# Editing a minibinder against a Crp/Fnr family transcriptional regulator

The target was a Crp/Fnr family transcriptional regulator from Enterobacterales.

Target sequence: MFINDLSRKKRVAKNEYIYQSGTPVRALYALRRGIAKVYDAQNTLQGVVFPGQVVGVDELFASHYQYSVQAATEVEVCELQNRHFYQISQITQDFTNLIIHILSRSAKEKQQLISVLVKPDGLQKVSDFIQLMANTRKEYGFDHHDFELPLNKKELAQLLGISQSTLARALDTLVEQQIIAVNKKEITLL

Starting minibinder: MEEEEEEEGGGSSRRRRLALKILALIRILQLKEEFPNADYAQGIDAEKLRERLRRTWREYEEEER

Structure prediction before any mutation:
């Protein structure tokens, strides 16, 4: 039945893709469990996706994805196929309202990351980035005091536009000041 | 009368539109259930949508051939 075509939970193993840059746009995805990473077409890290967040919505009407979304841990996603979006939007305002809210939230999330990235101070960038990730988890109802950030230091430095040595010093300062604790890739806000 | 002629020509189309609405309402309710704290879900009144789903489902069944 075509009802089953729209309603799918999908499991994606660590390092596999929810979607890849250059492939046809088919759906948007809400992350139910796990953590994912967003890469541009040159494999430059663009962001991290936590449970509750939606990817693909900014490309909803494009022909091909411009970004890749890769599972950083095992993930589960809710897939919302775009096949019927136009017809559905003409049939019920409930759906249109949902899409508008998802788009609005996505824009807010991007602006929040930009506000971190434009800061000139490396310590402030790292502190604000960690707080942004914690606040994002809090807003979606997840544990915001202890969370995994499955990025190596090279990737995090690249995302923030700072050197790895600047990142290391910033993290050391935050730990010394008892603002965070770091254990492997887990962060604890103190 | 003019509406009846258009409906007659679009009967299959009306059943399809009702089915799509049912699917949309089910998907919205599933998102609300799975992400109740998400910003995009907090504006969703689940009881109101369940009522619309029940009504739309009855209309779909009445259109069955």
């Amino acid at each position: 039945m075509f009802i089953n075509d729209l309603s799918r939970k999908k499991r994606v193993a660590k390092n596999e893709y929810i979607y890849q840059s250059g492939t046809p746009v088919r759906a948007l995805y809400a992350l139910r469990r796990g953590i994912a990473k967003v890469y541009d077409a040159q494999n430059t890290l663009q962001g991290v996706v936590f449970p509750g967040q939606v990817v693909g919505v900014d490309e909803l009407f494009a022909s091909h994805y411009q970004y890749s979304v890769q599972a950083a841990t095992e993930v589960e996603v809710c897939e919302l196929q775009n096949r019927h979006f136009y017809q559905i939007s003409q049939i019920t305002q409930d759906f249109t309202n949902l899409i508008i809210h998802i788009l609005s939230r996505s824009a807010k999330e991007k602006q929040q990351l930009i506000s971190v990235l434009v800061k000139p101070d490396g310590l402030q960038k790292v502190s604000d980035f960690i707080q942004l990730m914690a606040n994002t988890r809090k807003e979606y109802g997840f544990d915001h005091h202890d969370f995994e950030l499955p990025l190596n230091k090279k990737e995090l430095a690249q995302l923030l536009g700072i050197s790895q040595s600047t990142l290391a010093r910033a993290l050391d300062t935050l730990v010394e000041q008892q603002i965070i604790a770091v254990n492997k890739k887990e962060i604890t806000l103190l | 009368m003019e509406e009846e002629e258009e409906e007659e020509g679009g009967g299959s189309s009306r059943r399809r539109r009702l089915a799509l609405k049912i699917l949309a309402l089910i998907r919205i309710l599933q998102l609300k259930e799975e992400f109740p704290n998400a910003d995009y879900a907090q504006g969703i009144d689940a009881e109101k949508l369940r009522e619309r789903l029940r009504r739309t489902w009855r209309e779909y069944e009445e259109e069955e051939r």

All structures and outcomes here came from computed predictions of the interface, not from measurements.

## Trial 1: K21S

Predicted binding strength for the K21S variant was lower than for the starting design, which stayed the incumbent, or best design so far. In the binder's second helix, K21 had rested against target I91 and T92. With serine there, the binder could not be placed reliably on the target. Lysine carries a long hydrocarbon stem beneath its charge, and serine may have been too short to cover the same surface.

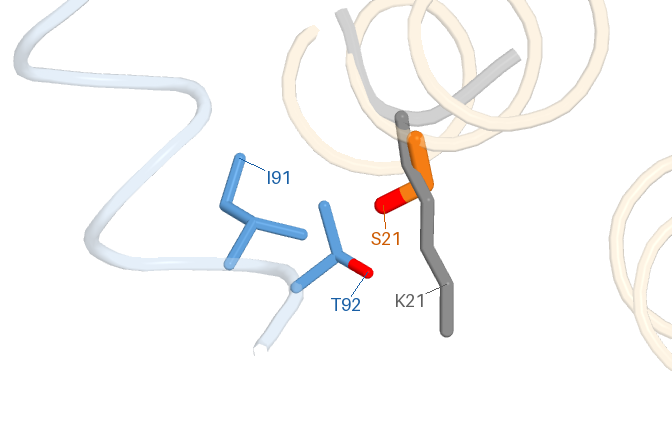
K21S beside target I91 and T92, with the old side chain in gray, the new one in orange and target residues in blue. The close-ups each come from a single predicted structure, whose polar contacts are dashed; the text follows the consensus of the predictions, so the two can differ.

## Trial 2: F35V

In the F35V variant, modelled recognition of the target was poorer, and the edit was dropped. Binder F35, in the loop after the second helix, had nestled against target A30, L31, R32 and G52, all in strands. The variant had no dependable binding pose. Valine is also hydrophobic, so the loss suggested that this patch needed the reach or flat face of the ring.

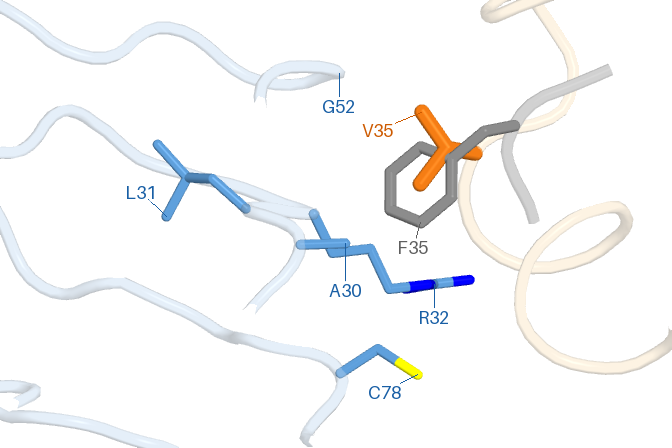
F35V with target A30, L31, R32, G52 and C78.

## Trial 3: L49P

The L49P variant looked like a far worse binder than the incumbent in the prediction, so leucine stayed. L49, in the binder's third helix, had lain against target D94, and no convincing complex emerged after the edit. Proline lacks the backbone amide hydrogen that helical hydrogen bonding requires, so it may have distorted the helix as well as removing a contact.

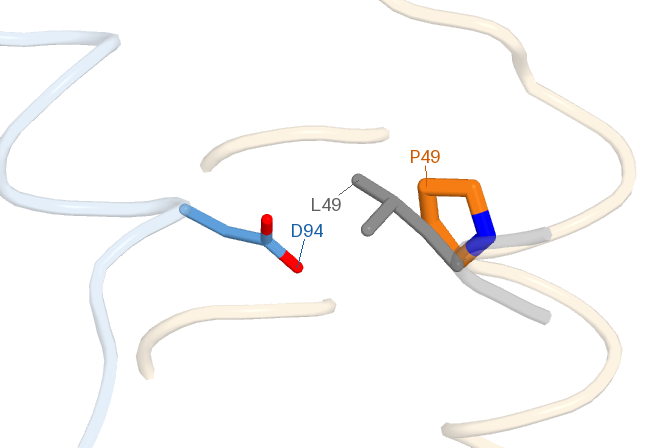
L49P next to target D94.

## Trial 4: Q30E

In a word, the predicted effect of Q30E was neutral, and the incumbent stood. Neither glutamine nor glutamate made a consistent target contact from this position in the second helix, which probably explained why the added negative charge mattered little. Elsewhere, binder R27 gained packing against target L6, without evident benefit.

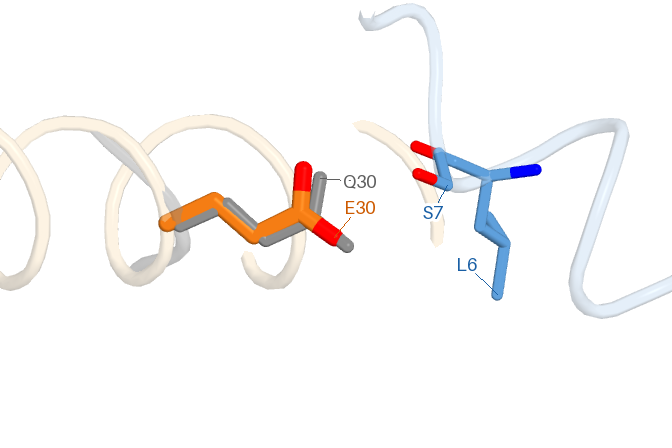
Q30E near target L6 and S7.

## Trial 5: F35T

With F35T, computed binding deteriorated sharply versus the incumbent, and phenylalanine was retained. Where the ring had covered target A30, L31, R32 and G52, threonine left the binder's placement uncertain. Threonine resembles valine in shape but trades a methyl for a hydroxyl. Its larger penalty suggested that polarity at this patch added to the cost of a short side chain.

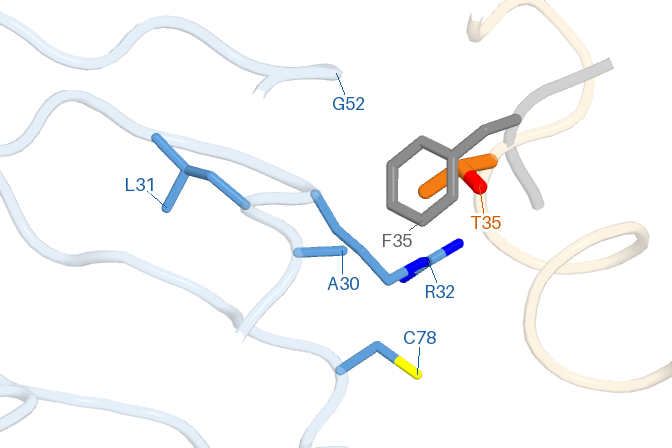
F35T beside target A30, L31, R32, G52 and C78.

## Trial 6: N37L

Binding strength for the N37L variant was predicted to be lower than for the incumbent, so asparagine remained. From the binder's loop, N37 had touched target Y140 and G141. The leucine variant gave no trustworthy pose from which to read new contacts. Asparagine adopts turn conformations that leucine tolerates poorly, making a change in loop shape one possible cause.

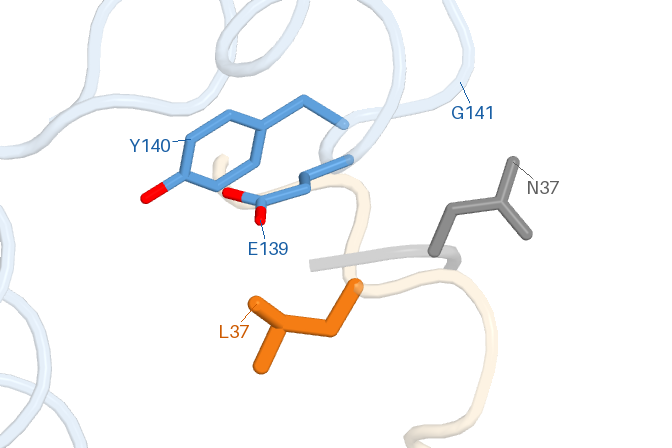
N37L laid onto the earlier design's pose, with target E139, Y140 and G141.

## Trial 7: Y40W

In the Y40W variant, predicted recognition of the target was far better, and this design became the incumbent. Binder loop residue Y40 had formed a hydrogen bond to the backbone of target G52 while packing against V54, H101 and I102. Tryptophan preserved all of these and also reached target A30, L98 and R105.

Like tyrosine's hydroxyl, the NH of tryptophan's indole ring can donate a hydrogen bond. The larger ring system probably filled more of the space between the target's strands and helix without giving up that polar anchor. Subsequent edits were made on the W40 design.

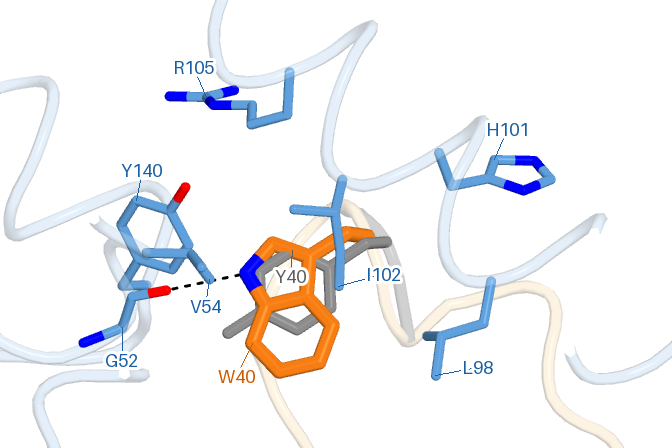
Y40W among target G52, V54, L98, H101, I102, R105 and Y140.

## Trial 8: A19E

As modelled, the A19E variant looked like neither a better nor a worse binder than the incumbent, and it was not adopted. Position 19, in the binder's second helix, had no persistent contact with the target as either alanine or glutamate. A larger, charged side chain was presumably easy to accommodate away from the interface.

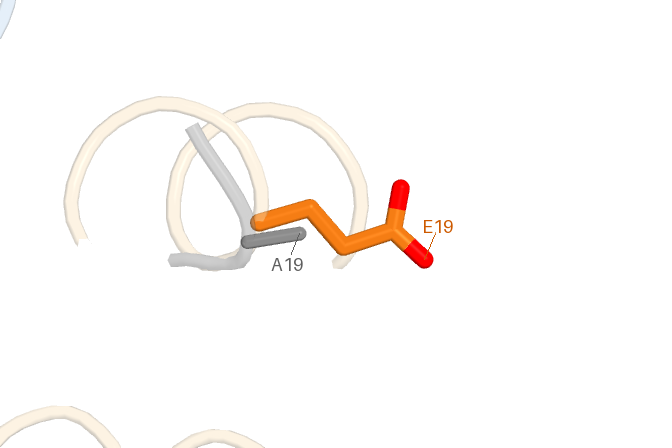
A19E, with no target residue close enough to be drawn.

## Trial 9: L31N

The computed verdict on L31N was far worse, and the incumbent kept its leucine. The binder's L31, in the second helix, had only grazed target C78, L80 and L98, yet the asparagine variant could not be docked with confidence. Such light contacts did not explain the size of the loss. Possibly a polar amide was costly in these nonpolar surroundings, or leucine supported the binder's own fold.

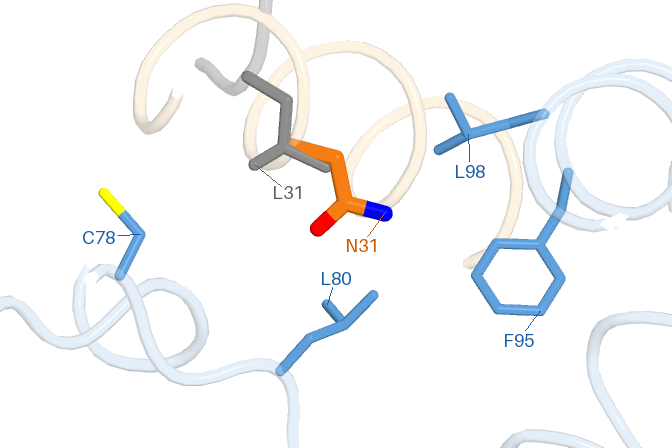
Binder L31N laid onto the earlier design's pose, with target C78, L80, F95 and L98.

## Trial 10: Q30L

With Q30L, predicted binding held steady versus the incumbent, which stayed in place. In the W40 design, binder Q30 had brushed target N4 and S7, whereas leucine packed against target L6. Since both glutamate and leucine made little difference, this position appeared to lie on a tolerant rim, where a new hydrophobic contact did not necessarily pay off.

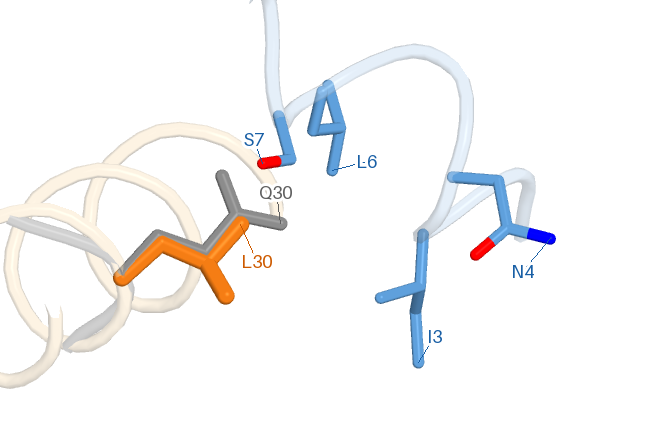
Q30L near target I3, N4, L6 and S7.

## Trial 11: I28P

Expected binding strength for the I28P variant was much lower than for the incumbent, and the edit was discarded. I28, in the binder's second helix, had sat against target D94 and F95, while proline met F95 and L98. Binder L23 also gained contacts with target D5 and I88, and binder R27 formed a hydrogen bond to the backbone of target Q81. These additions did not rescue the design, and may instead have reflected a helix bent or shifted by proline.

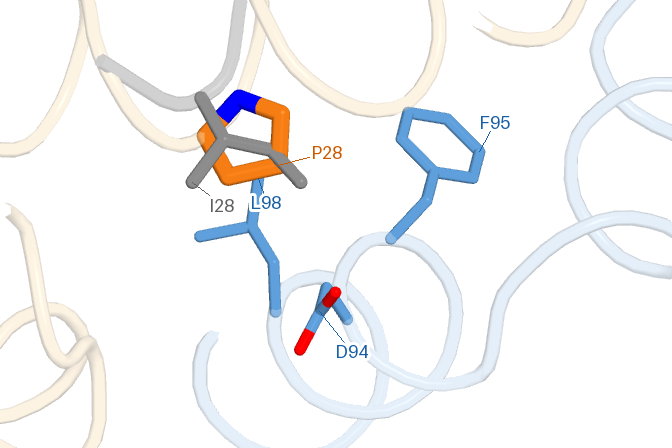
I28P beside target D94, F95 and L98.

## Trial 12: L31V

In the L31V variant, computed recognition of the target was poorer, leaving the incumbent unchanged. Binder L31 had skimmed target C78, L80 and L98, while valine settled against L80 alone. The penalty was milder than with asparagine, consistent with a position that preferred a nonpolar side chain and was best served by leucine's length. Valine's weaker tendency to form helices may also have contributed.

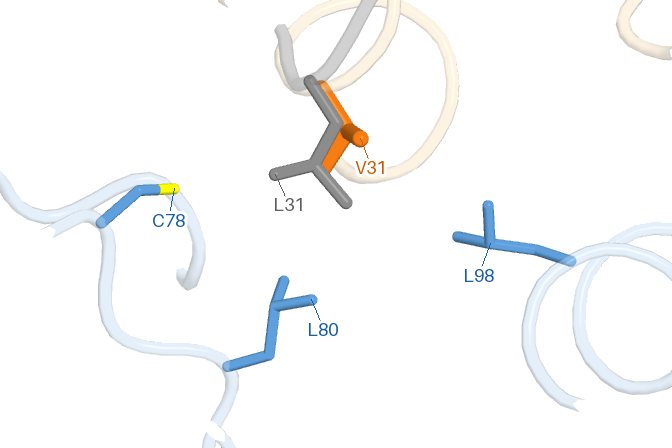
Binder L31V with target C78, L80 and L98.

## Trial 13: L49H

The L49H variant looked like a worse binder than the incumbent in the model and was set aside. Leucine's packing against target D94 dwindled to a glancing touch with histidine, and a new contact between binder A24 and target F95 did not compensate. Together with the proline result, this suggested that a nonpolar, helix-friendly residue helped hold the third helix in position.

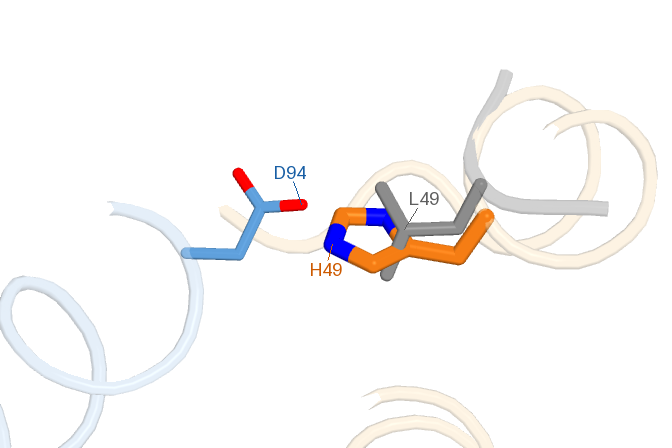
L49H next to target D94.

## Trial 14: F35L

Summed up in a word, the prediction for F35L was worse, so F35 stayed. In the incumbent, this binder ring spanned target A30, L31, R32, G52 and C78. Leucine kept only R32, and binder W40 lost its contact with target R105. With valine, threonine and leucine all falling short, the broad aromatic face seemed important, perhaps also for seating the rest of the loop.

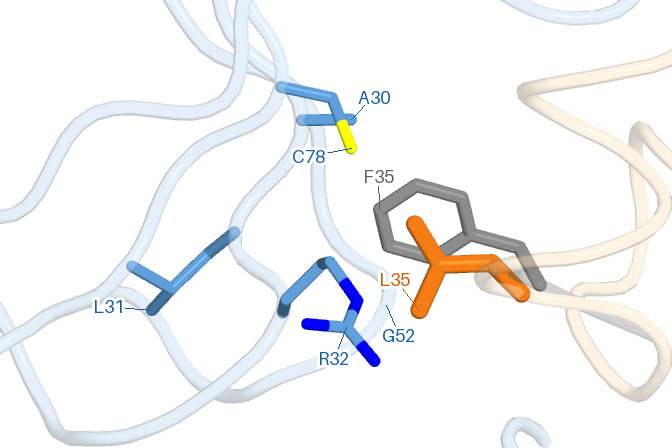
F35L among target A30, L31, R32, G52 and C78.

## Trial 15: K21Y

With K21Y, modelled binding deteriorated versus the incumbent, and lysine was kept. Binder K21 had leaned on target I91 in this design, while tyrosine touched both I91 and T92, so the contacts did not account for the decline. Because serine had also fared worse, lysine's charge, flexibility or suitability for a helix may have mattered.

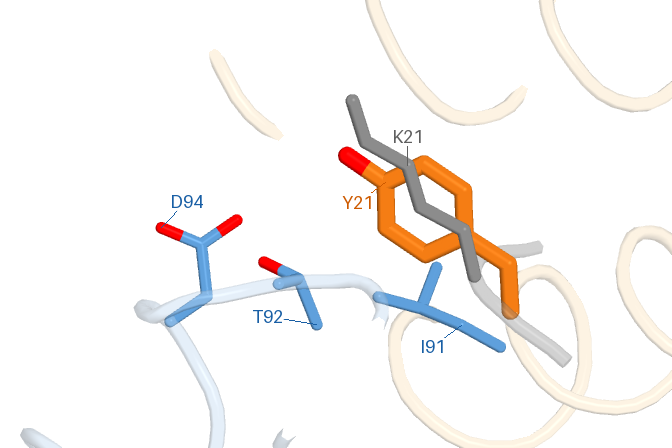
K21Y beside target I91, T92 and D94.

## Trial 16: W40D

Predicted binding strength for the W40D variant fell far below that of the incumbent, which retained tryptophan. Binder W40 had engaged target A30, V54, L98, H101, I102 and R105 and hydrogen-bonded to the G52 backbone. With aspartate, no reliable arrangement of the complex was found. A small carboxylate probably could neither fill this largely hydrophobic site nor replace the hydrogen-bond donor offered by tyrosine and tryptophan.

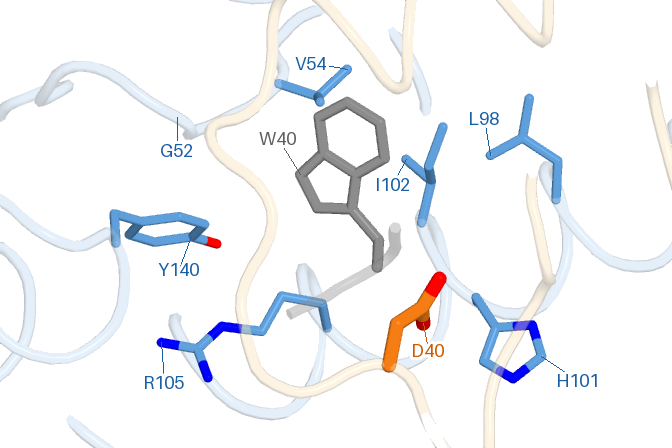
W40D laid onto the earlier design's pose, with target G52, V54, L98, H101, I102, R105 and Y140.

## Trial 17: D39P

In the D39P variant, recognition of the target was predicted to be better, making it the new incumbent. Binder loop residue D39 had packed against target R105 and formed a salt bridge with it. Proline gave up the salt bridge, kept the packing and added target E139 and Y140. Neighbouring binder W40 also gained contact with Y140.

Proline restricts the backbone, which in this loop may have favored a shape suited to the target. Removing a negative charge near target E139 could also have helped.

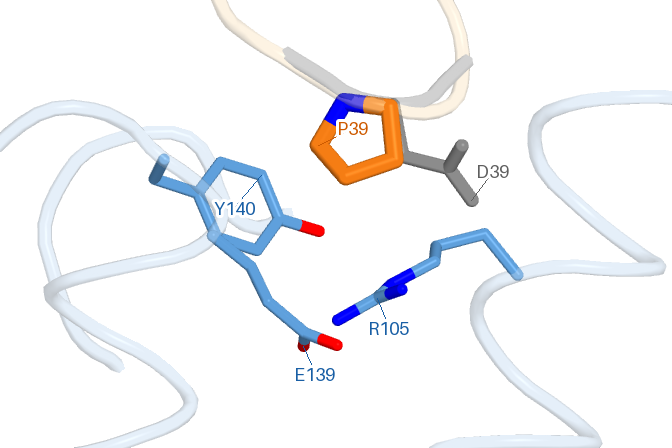
D39P with target R105, E139 and Y140.

## The resulting design

The best design overall was D39P/Y40W. It was predicted to bind far better than the starting minibinder, and its interface was modelled with confidence.

Final sequence: MEEEEEEEGGGSSRRRRLALKILALIRILQLKEEFPNAPWAQGIDAEKLRERLRRTWREYEEEER

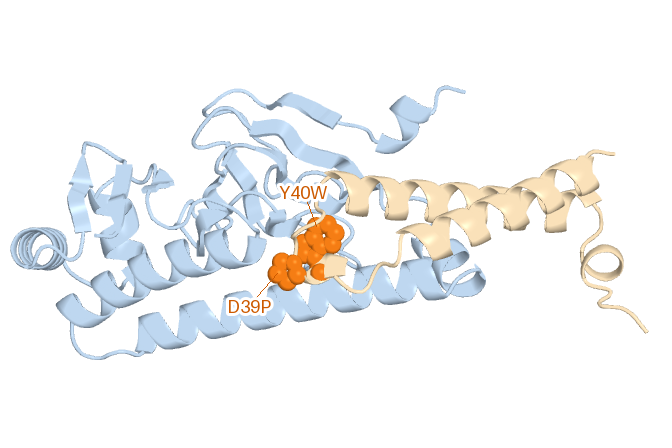
The whole final complex, with the target in pale blue, the binder in pale orange and the D39P/Y40W side chains as orange spheres.

## What this target wants from a binder

The predictions favored large aromatic anchors in the binder's loop. At position 35, phenylalanine covered the target's strands around A30, L31 and R32 and outperformed every smaller replacement tried. At position 40, tryptophan combined a hydrogen bond to target G52 with broad packing against V54, L98, H101, I102 and R105. Between these anchors, asparagine was preferred to leucine at 37, and proline to a salt-bridging aspartate at 39.

Along the binder's helices, the favored residues were lysine at 21, by target I91 and T92, and aliphatic side chains elsewhere: isoleucine at 28 and leucine at 31 and 49. The final model also showed salt bridges from binder E34 to target K9 and R32, and from binder R52 to target D94, though no edit tested them. Binder positions 19 and 30 tolerated the edits tried but offered no gain.

The predictions argued against proline at helical positions 28 and 49, smaller side chains at either aromatic anchor, and polar replacements for the leucines at 31 and 49. Extra contacts alone were not enough: the designs that came out ahead extended the loop's packing while leaving the helices as they were.